Biochemist: The site has a phenylalanine set in a loop, with prolines nearby. The target is a bacterial class I glutamine amidotransferase, and we start from a 76-residue minibinder.

Target: MSQPNVWIIDHRDSFTWNLAELAAATGMAVPRVVPHDFPGLEDAVRKGEKVILSPGPGVVHDSCHRATFRLLRRLPPDIPVLGVCLGHQILGVHFGAALEQLPSPLHGARAQIRRCGPSPLFAGLPEEFTAGLYHSWRLSRESWPDELIVTAEDGRGHIQAIRHRTRPLYGIQFHPESILTPSGSLMMRNFLALSQE

Starting binder: MDYPRVDFEADGRRYRLYFIERYEVASIFDEDGDAEEVESMRPAGTNLYIIEAEIEGRPYVLLLDTRRLRVRVLKQ

Modelled complex:
């Protein structure tokens, strides 16, 4: 009957509201957009709700992102989280992954993404799919943490999606809200369909 | 970042409400810094918002006036 909230943690990104529109269009959740440093976020998220970490400017380790790391430490472990672009990188680094900078930033590049590990986000998607890339940094495979599984990569083997081995935590480097990502709505539906224990 | 805040009383106890109009989001804390459960914040006129919350486990309906920075308890 009533739809649960999905909290969209805004890192002050110009496309955060496009993520909210994508989530709303599923009819499966009510998007609640909130700045990443708003007081009491970890107390506002309730059982049955979900969290999306938005894209954003800057580098993961910038001091302005400390609030999102704190949120990740304090959220109950059964709350599903989807990290997008910057949010994906924050999630990876939170579990011990390293970052590396691209030789040249991507500003709306179309890429083929290949699935390489199991993920409920990709249910119903083909083995390869097109996605939009808009980033200057990526997660590195060096010293890869045991808790994370790579679930998709680009044509050069660079990480494009991750999940946590046991928790409902997912990251995607590409933008599901981009017009360059035709399967973005299905991925959003798959995320919002995750059940909680 | 400093978000707008309003101190108010409910049942003889003091609380602090933080809010952002653009996001229609609010949070409420007691004097010890413990969070209360905010269910919703929605427009109720120019500079006015209805906030539904559970404070000390009891339902409240609050009127937030963002121009005067006041919170009034409408129902508990």
């Amino acid at each position: 009957m009533s739809q649960p909230n999905v909290w969209i943690i805004d890192h002050r990104d110009s496309f955060t509201w496009n993520l909210a529109e994508l989530a709303a269009a599923t009819g499966m959740a009510v998007p609640r957009v909130v700045p990443h440093d708003f007081p009491g976020l970890e107390d506002a998220v309730r059982k049955g709700e979900k969290v999306i970490l938005s894209p954003g400017p800057g580098v993961v380790h910038d001091s302005c992102h400390r609030a999102t790391f704190r949120l990740l430490r304090r959220l109950p472990p059964d709350i599903p989280v989807l990290g997008v672009c910057l949010g994906h990188q924050i999630l990876g680094v939170h579990f011990g992954a390293a970052l590396e900078q691209l030789p040249s930033p991507l500003h709306g590049a179309r890429a083929q993404i290949r699935r390489c590990g199991p993920s409920p986000l990709f249910a119903g998607l083909p083995e390869e799919f097109t996605a939009g890339l808009y980033h200057s940094w990526r997660l590195s495979r060096e010293s890869w943490p045991d808790e994370l599984i790579v679930t998709a990569e680009d044509g050069r083997g660079h990480i494009q999606a991750i999940r946590h081995r046991t928790r409902p935590l997912y990251g995607i480097q590409f933008h599901p809200e981009s017009i360059l990502t035709p399967s973005g709505s299905l991925m959003m539906r798959n995320f919002l369909a995750l059940s909680q224990e | 970042m400093d978000y707008p805040r309003v101190d108010f009383e409910a049942d003889g106890r003091r609380y602090r409400l933080y809010f952002i109009e653009r996001y229609e989001v609010a949070s409420i804390f007691d004097e010890d810094g413990d969070a209360e459960e905010v269910e919703s914040m929605r427009p109720a006129g120019t500079n006015l918002y209805i906030i539904e919350a559970e404070i000390e486990g009891r339902p409240y309906v609050l009127l937030l006036d963002t121009r005067r920075l006041r919170v009034r308890v409408l129902k508990q």

Structural biologist: That phenylalanine is the target's F38. Structures and binding changes alike are computed here, not measured.

Biochemist: The binder's S27, on strand 3, contacts target F38 and hydrogen-bonds to the P39 backbone. Is predicted binding worse or better with S27A?

Structural biologist: Worse. Alanine still meets F38, but losing the hydroxyl removes the hydrogen bond, which probably explains the drop.

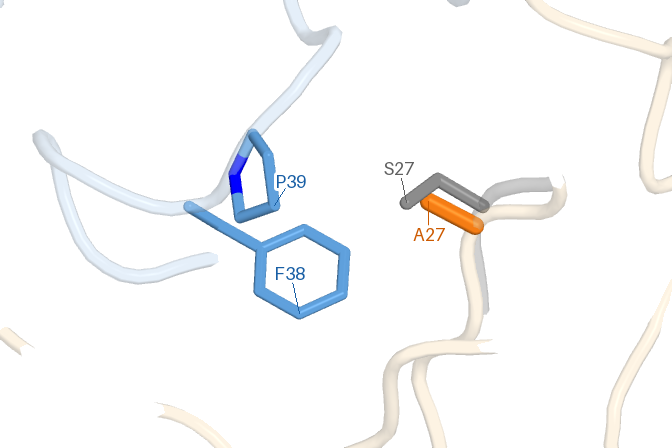
S27A beside target F38 and P39, with the old side chain gray, the new one orange and target residues blue. The close-ups each come from a single predicted structure, whose polar contacts are dashed; the text counts only contacts that most of the models share.

Biochemist: Binder I20, on strand 2, rests against target P35 and F38. Is I20A predicted to be a stronger binder than the running best?

Structural biologist: Yes, far stronger, and it becomes the running best. Alanine keeps both contacts, so isoleucine may simply be too bulky for close seating.

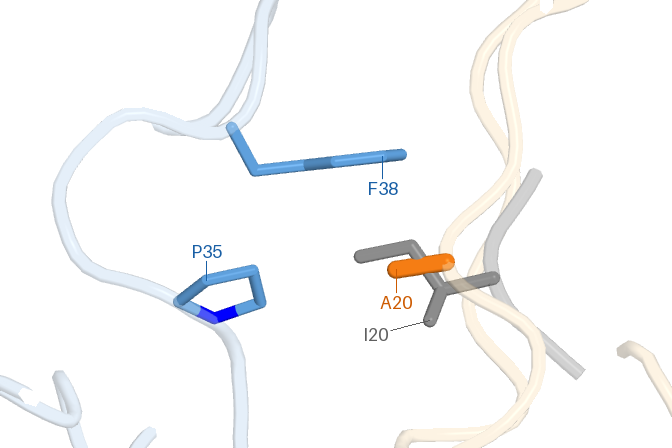
I20A with target P35 and F38.

Biochemist: The binder's loop residue Y23 hydrogen-bonds to target D10 and lies against V33, V34 and P35. With Y23R, does the modelled hold change?

Structural biologist: Yes, it weakens greatly. Arginine forms a salt bridge with D10 and still meets P35, but leaves both valines. Charge apparently cannot replace the ring's packing.

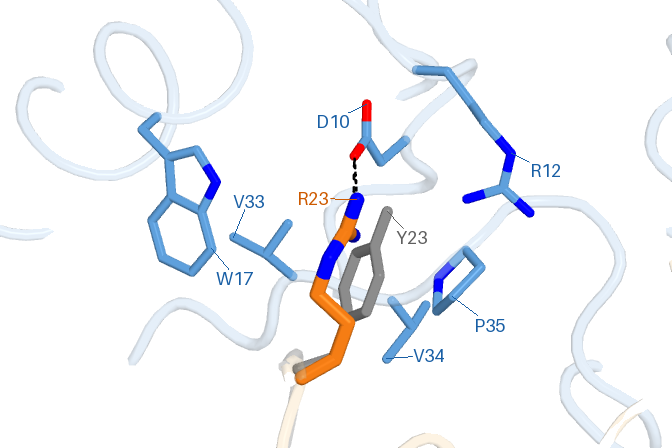
Y23R with target D10, V33, V34 and P35.

Biochemist: Next come Y3H, A20S, S27D and E37L. Binder Y3 hydrogen-bonds to target R12 and D37 and covers P35, F38 and P39. A20 and S27 both meet F38, and E37 pairs with target R46. Is predicted binding worse or better?

Structural biologist: Far worse, with no reliable placement of the binder. Added polarity around F38 could be costly, but no single swap can be blamed.

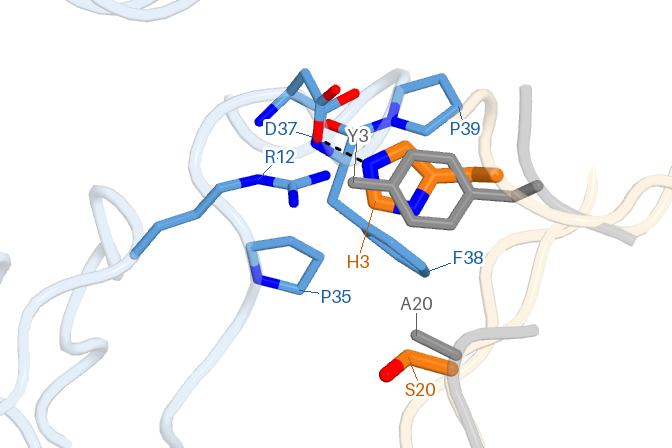
Y3H and A20S near target R12, P35, D37, F38 and P39.

Biochemist: Now M1Q, F19Y, S27A and E37V. Binder M1 makes a backbone hydrogen bond to target D37, F19 grazes F38, S27 bonds to P39, and E37 pairs with R46. Is this candidate expected to bind more strongly?

Structural biologist: Yes, and all four swaps enter the running best. Q1 keeps the backbone bond and adds a hydrogen bond to R12, while Y3 loses its own to R12 and binder Y18 leaves F38. Y19 still grazes F38, A27 keeps only its F38 contact, and V37 gives up the salt bridge. Q1 may offset those losses, but nothing isolates it.

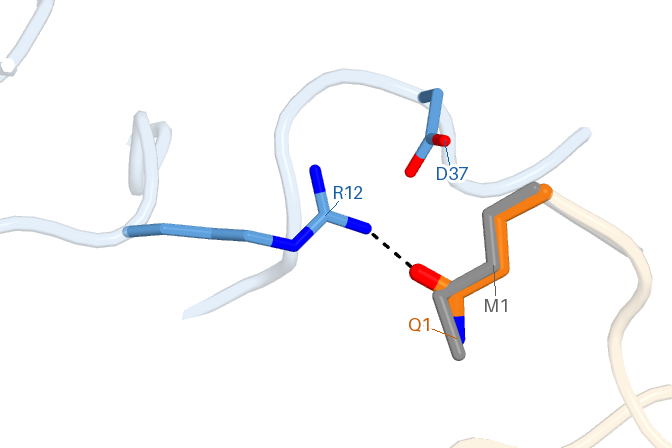
M1Q with target R12 and D37.

Biochemist: Take Q1M, Y19F, A20S and A35V. Q1 bonds to R12 and D37, Y19 skims F38, A20 meets P35 and F38, and the binder's A35 touches target D43. Does the predicted hold differ?

Structural biologist: Yes, it loosens. M1 loses both hydrogen bonds, S20 and F19 only brush F38, and V35 still meets D43. The losses at positions 1 and 20 are plausible causes.

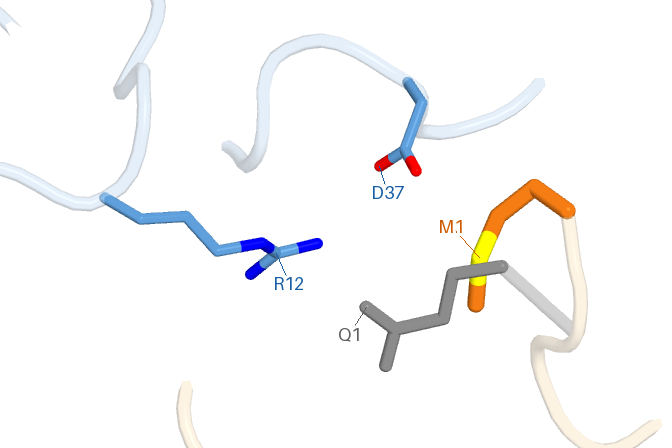
Q1M with target R12 and D37.

Biochemist: Binder A27 sits against F38. Is computed binding worse or better with A27G?

Structural biologist: Worse. Glycine hardly reaches F38, although Y3 regains its bond to R12. The methyl group probably supplies useful packing, and glycine may also loosen the strand.

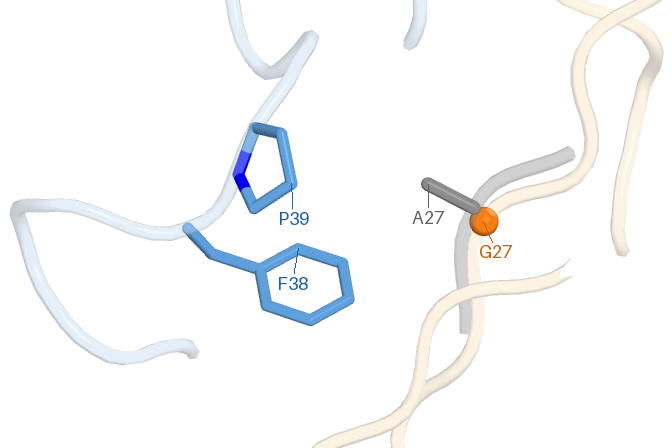
A27G with target F38 and P39.

Biochemist: Then Y19S, V25M, A26L and A35P. Binder V25, on strand 3, contacts target V34 and F38. Y19 and A26 skim F38, and A35 meets D43. Is this a stronger predicted binder?

Structural biologist: No, far weaker, and the model cannot settle on a complex. Larger side chains might crowd the interface or disturb the fold, but the causes are inseparable.

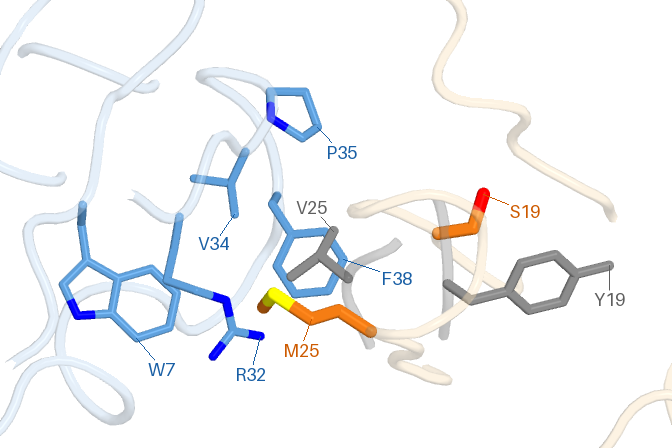
V25M and Y19S near target V34, P35 and F38.

Biochemist: Back to Y23, with its bond to D10 and its contacts with V33, V34 and P35. Does Y23I alter the modelled hold?

Structural biologist: Yes, it drops sharply, leaving no trustworthy pose. Isoleucine has neither a flat ring nor a hydroxyl, so being hydrophobic seems insufficient.

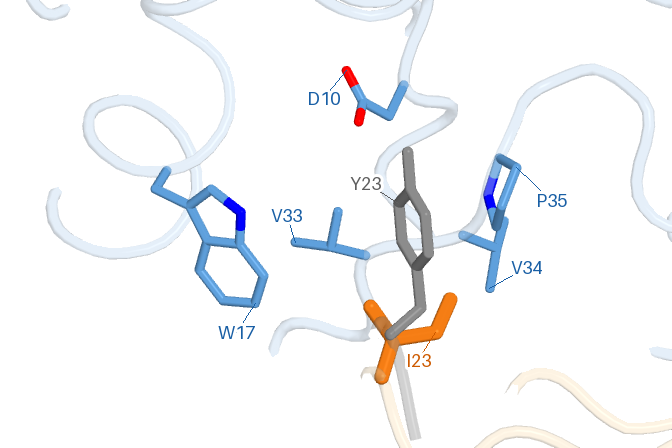
Y23I with target D10, V33, V34 and P35.

Biochemist: What about Y18E, Y19F, A27S and F29A? Binder Y18 touches target P39, F29 covers P39 and G40, and Y19 and A27 adjoin F38. Is predicted binding worse or better?

Structural biologist: Far worse, with no dependable placement. Aromatic rings stack well against proline, so removing those around P39 is a likely cause, though untested separately.

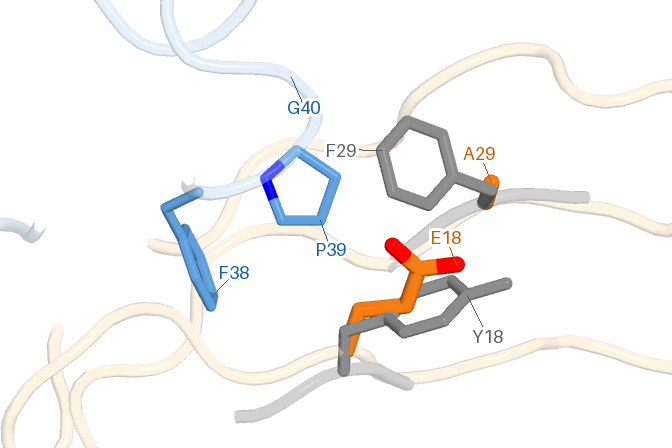
F29A and Y18E, laid onto the earlier design's pose, with target F38, P39 and G40.

Biochemist: Y23G removes the side chain spanning D10 and V33 through P35. Is that candidate computed to bind more strongly than the running best?

Structural biologist: No, much more weakly, and its position is uncertain. Glycine presumably leaves that patch uncovered and the loop more flexible.

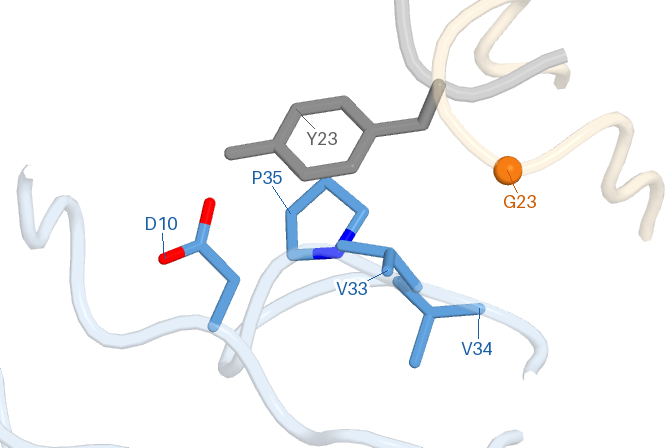
Y23G with target D10, V33, V34 and P35.

Biochemist: Consider Y3M, V25I, A26G and A27P. Y3 bonds to D37 and covers P35, F38 and P39. V25 meets V34 and F38, A26 skims F38, and A27 rests on it. Does the predicted hold change?

Structural biologist: Yes, it falls steeply, and no convincing complex emerges. Adjacent glycine and proline could disrupt strand 3, and losing Y3's ring may add to that.

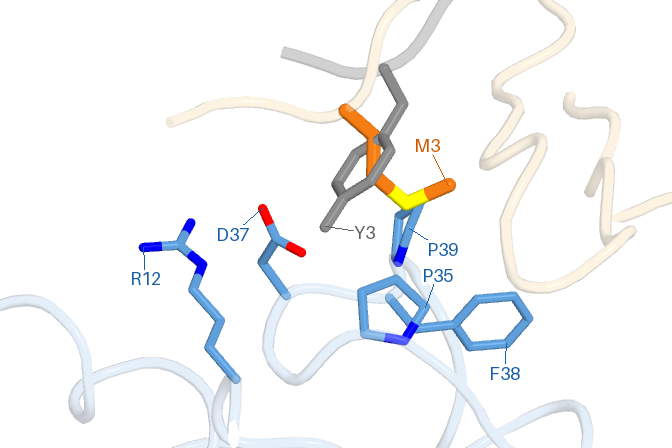
Y3M with target R12, P35, D37, F38 and P39.

Biochemist: Next are Q1M, A20D, E24R and T46S. Q1 bonds to R12 and D37, and A20 meets P35 and F38. Binder E24 and T46 make no lasting target contact. Is expected binding worse or better?

Structural biologist: Worse. M1 again loses the hydrogen bonds, D20 only grazes P35 and F38, and R24 and S46 stay uninvolved. A carboxylate probably suits that nonpolar spot poorly, though it shares suspicion with Q1M.

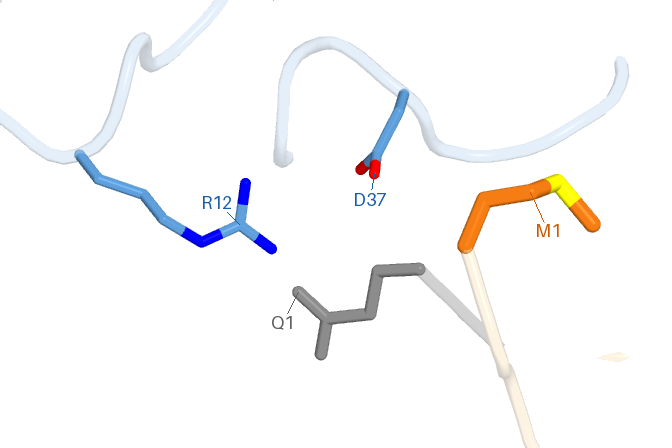
Q1M with target R12 and D37.

Biochemist: Y23F removes just the hydroxyl that bonds to D10, from the ring lying on V33 through P35. Is it a stronger predicted binder?

Structural biologist: No, weaker, though it falls less than the other swaps here. Phenylalanine keeps the packing but loses the hydrogen bond, while binder E39 gains a salt bridge to R46. Both ring and hydroxyl appear to contribute.

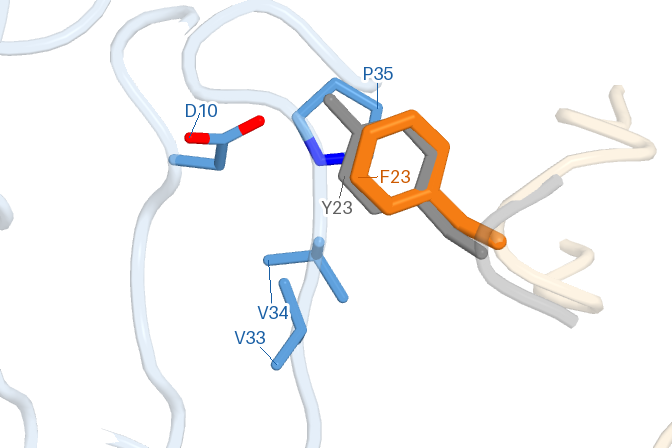
Y23F with target D10, V33, V34 and P35.

Biochemist: Now Y18F, Y19Q, A26Q and V37H. Y18 touches P39, Y19 and A26 skim F38, and V37 brushes R46. Does the modelled hold differ?

Structural biologist: Yes, it is far poorer, with no credible pose. The old contacts are mostly light and do not explain so large a loss.

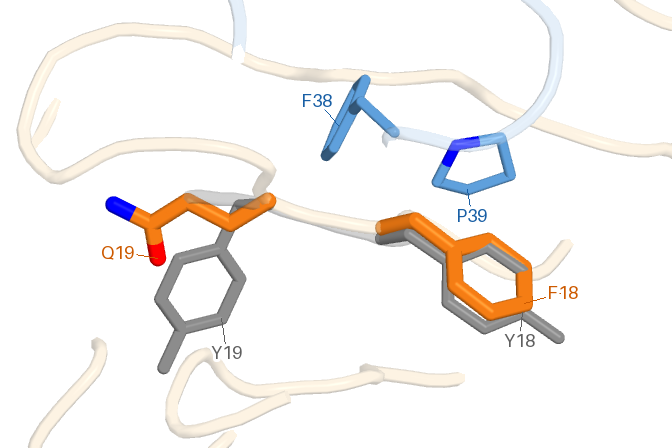
Y18F and Y19Q, laid onto the earlier design's pose, with target F38 and P39.

Biochemist: Which design comes out best overall?

Structural biologist: The one carrying M1Q, F19Y, I20A, S27A and E37V. It has a confidently modelled interface and is predicted to bind far better than the start.

Final binder: QDYPRVDFEADGRRYRLYYAERYEVAAIFDEDGDAEVVESMRPAGTNLYIIEAEIEGRPYVLLLDTRRLRVRVLKQ

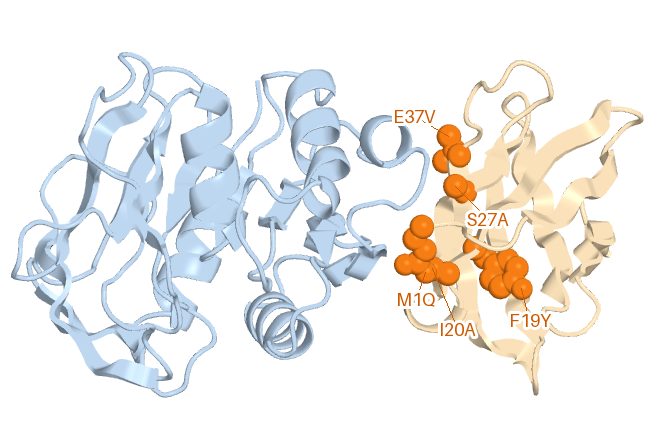
The final complex, with the target pale blue, the binder pale orange and side chains that differ from the start as orange spheres.

Biochemist: So what does this target want from a binder?

Structural biologist: The predictions favor close, nonpolar packing around its P35, F38 and P39, with hydrogen bonds at the edges. The clearest preferences are alanine at binder position 20 and tyrosine at 23, whose ring covers V33 through P35 while its hydroxyl reaches D10. Position 27 suits a small side chain: serine beats alanine as a lone change, but the best design carries alanine.

The best design also has Y3, Y18 and F29 around P39, V25 against V34 and F38, A35 against D43, and Q1 bonding to R12 and D37, although those positions change only in groups. Salt bridges to R46 appear dispensable. The predictions argue against bulk at 20, glycine at 27, losing the ring at 23 and, more tentatively, placing charge against F38.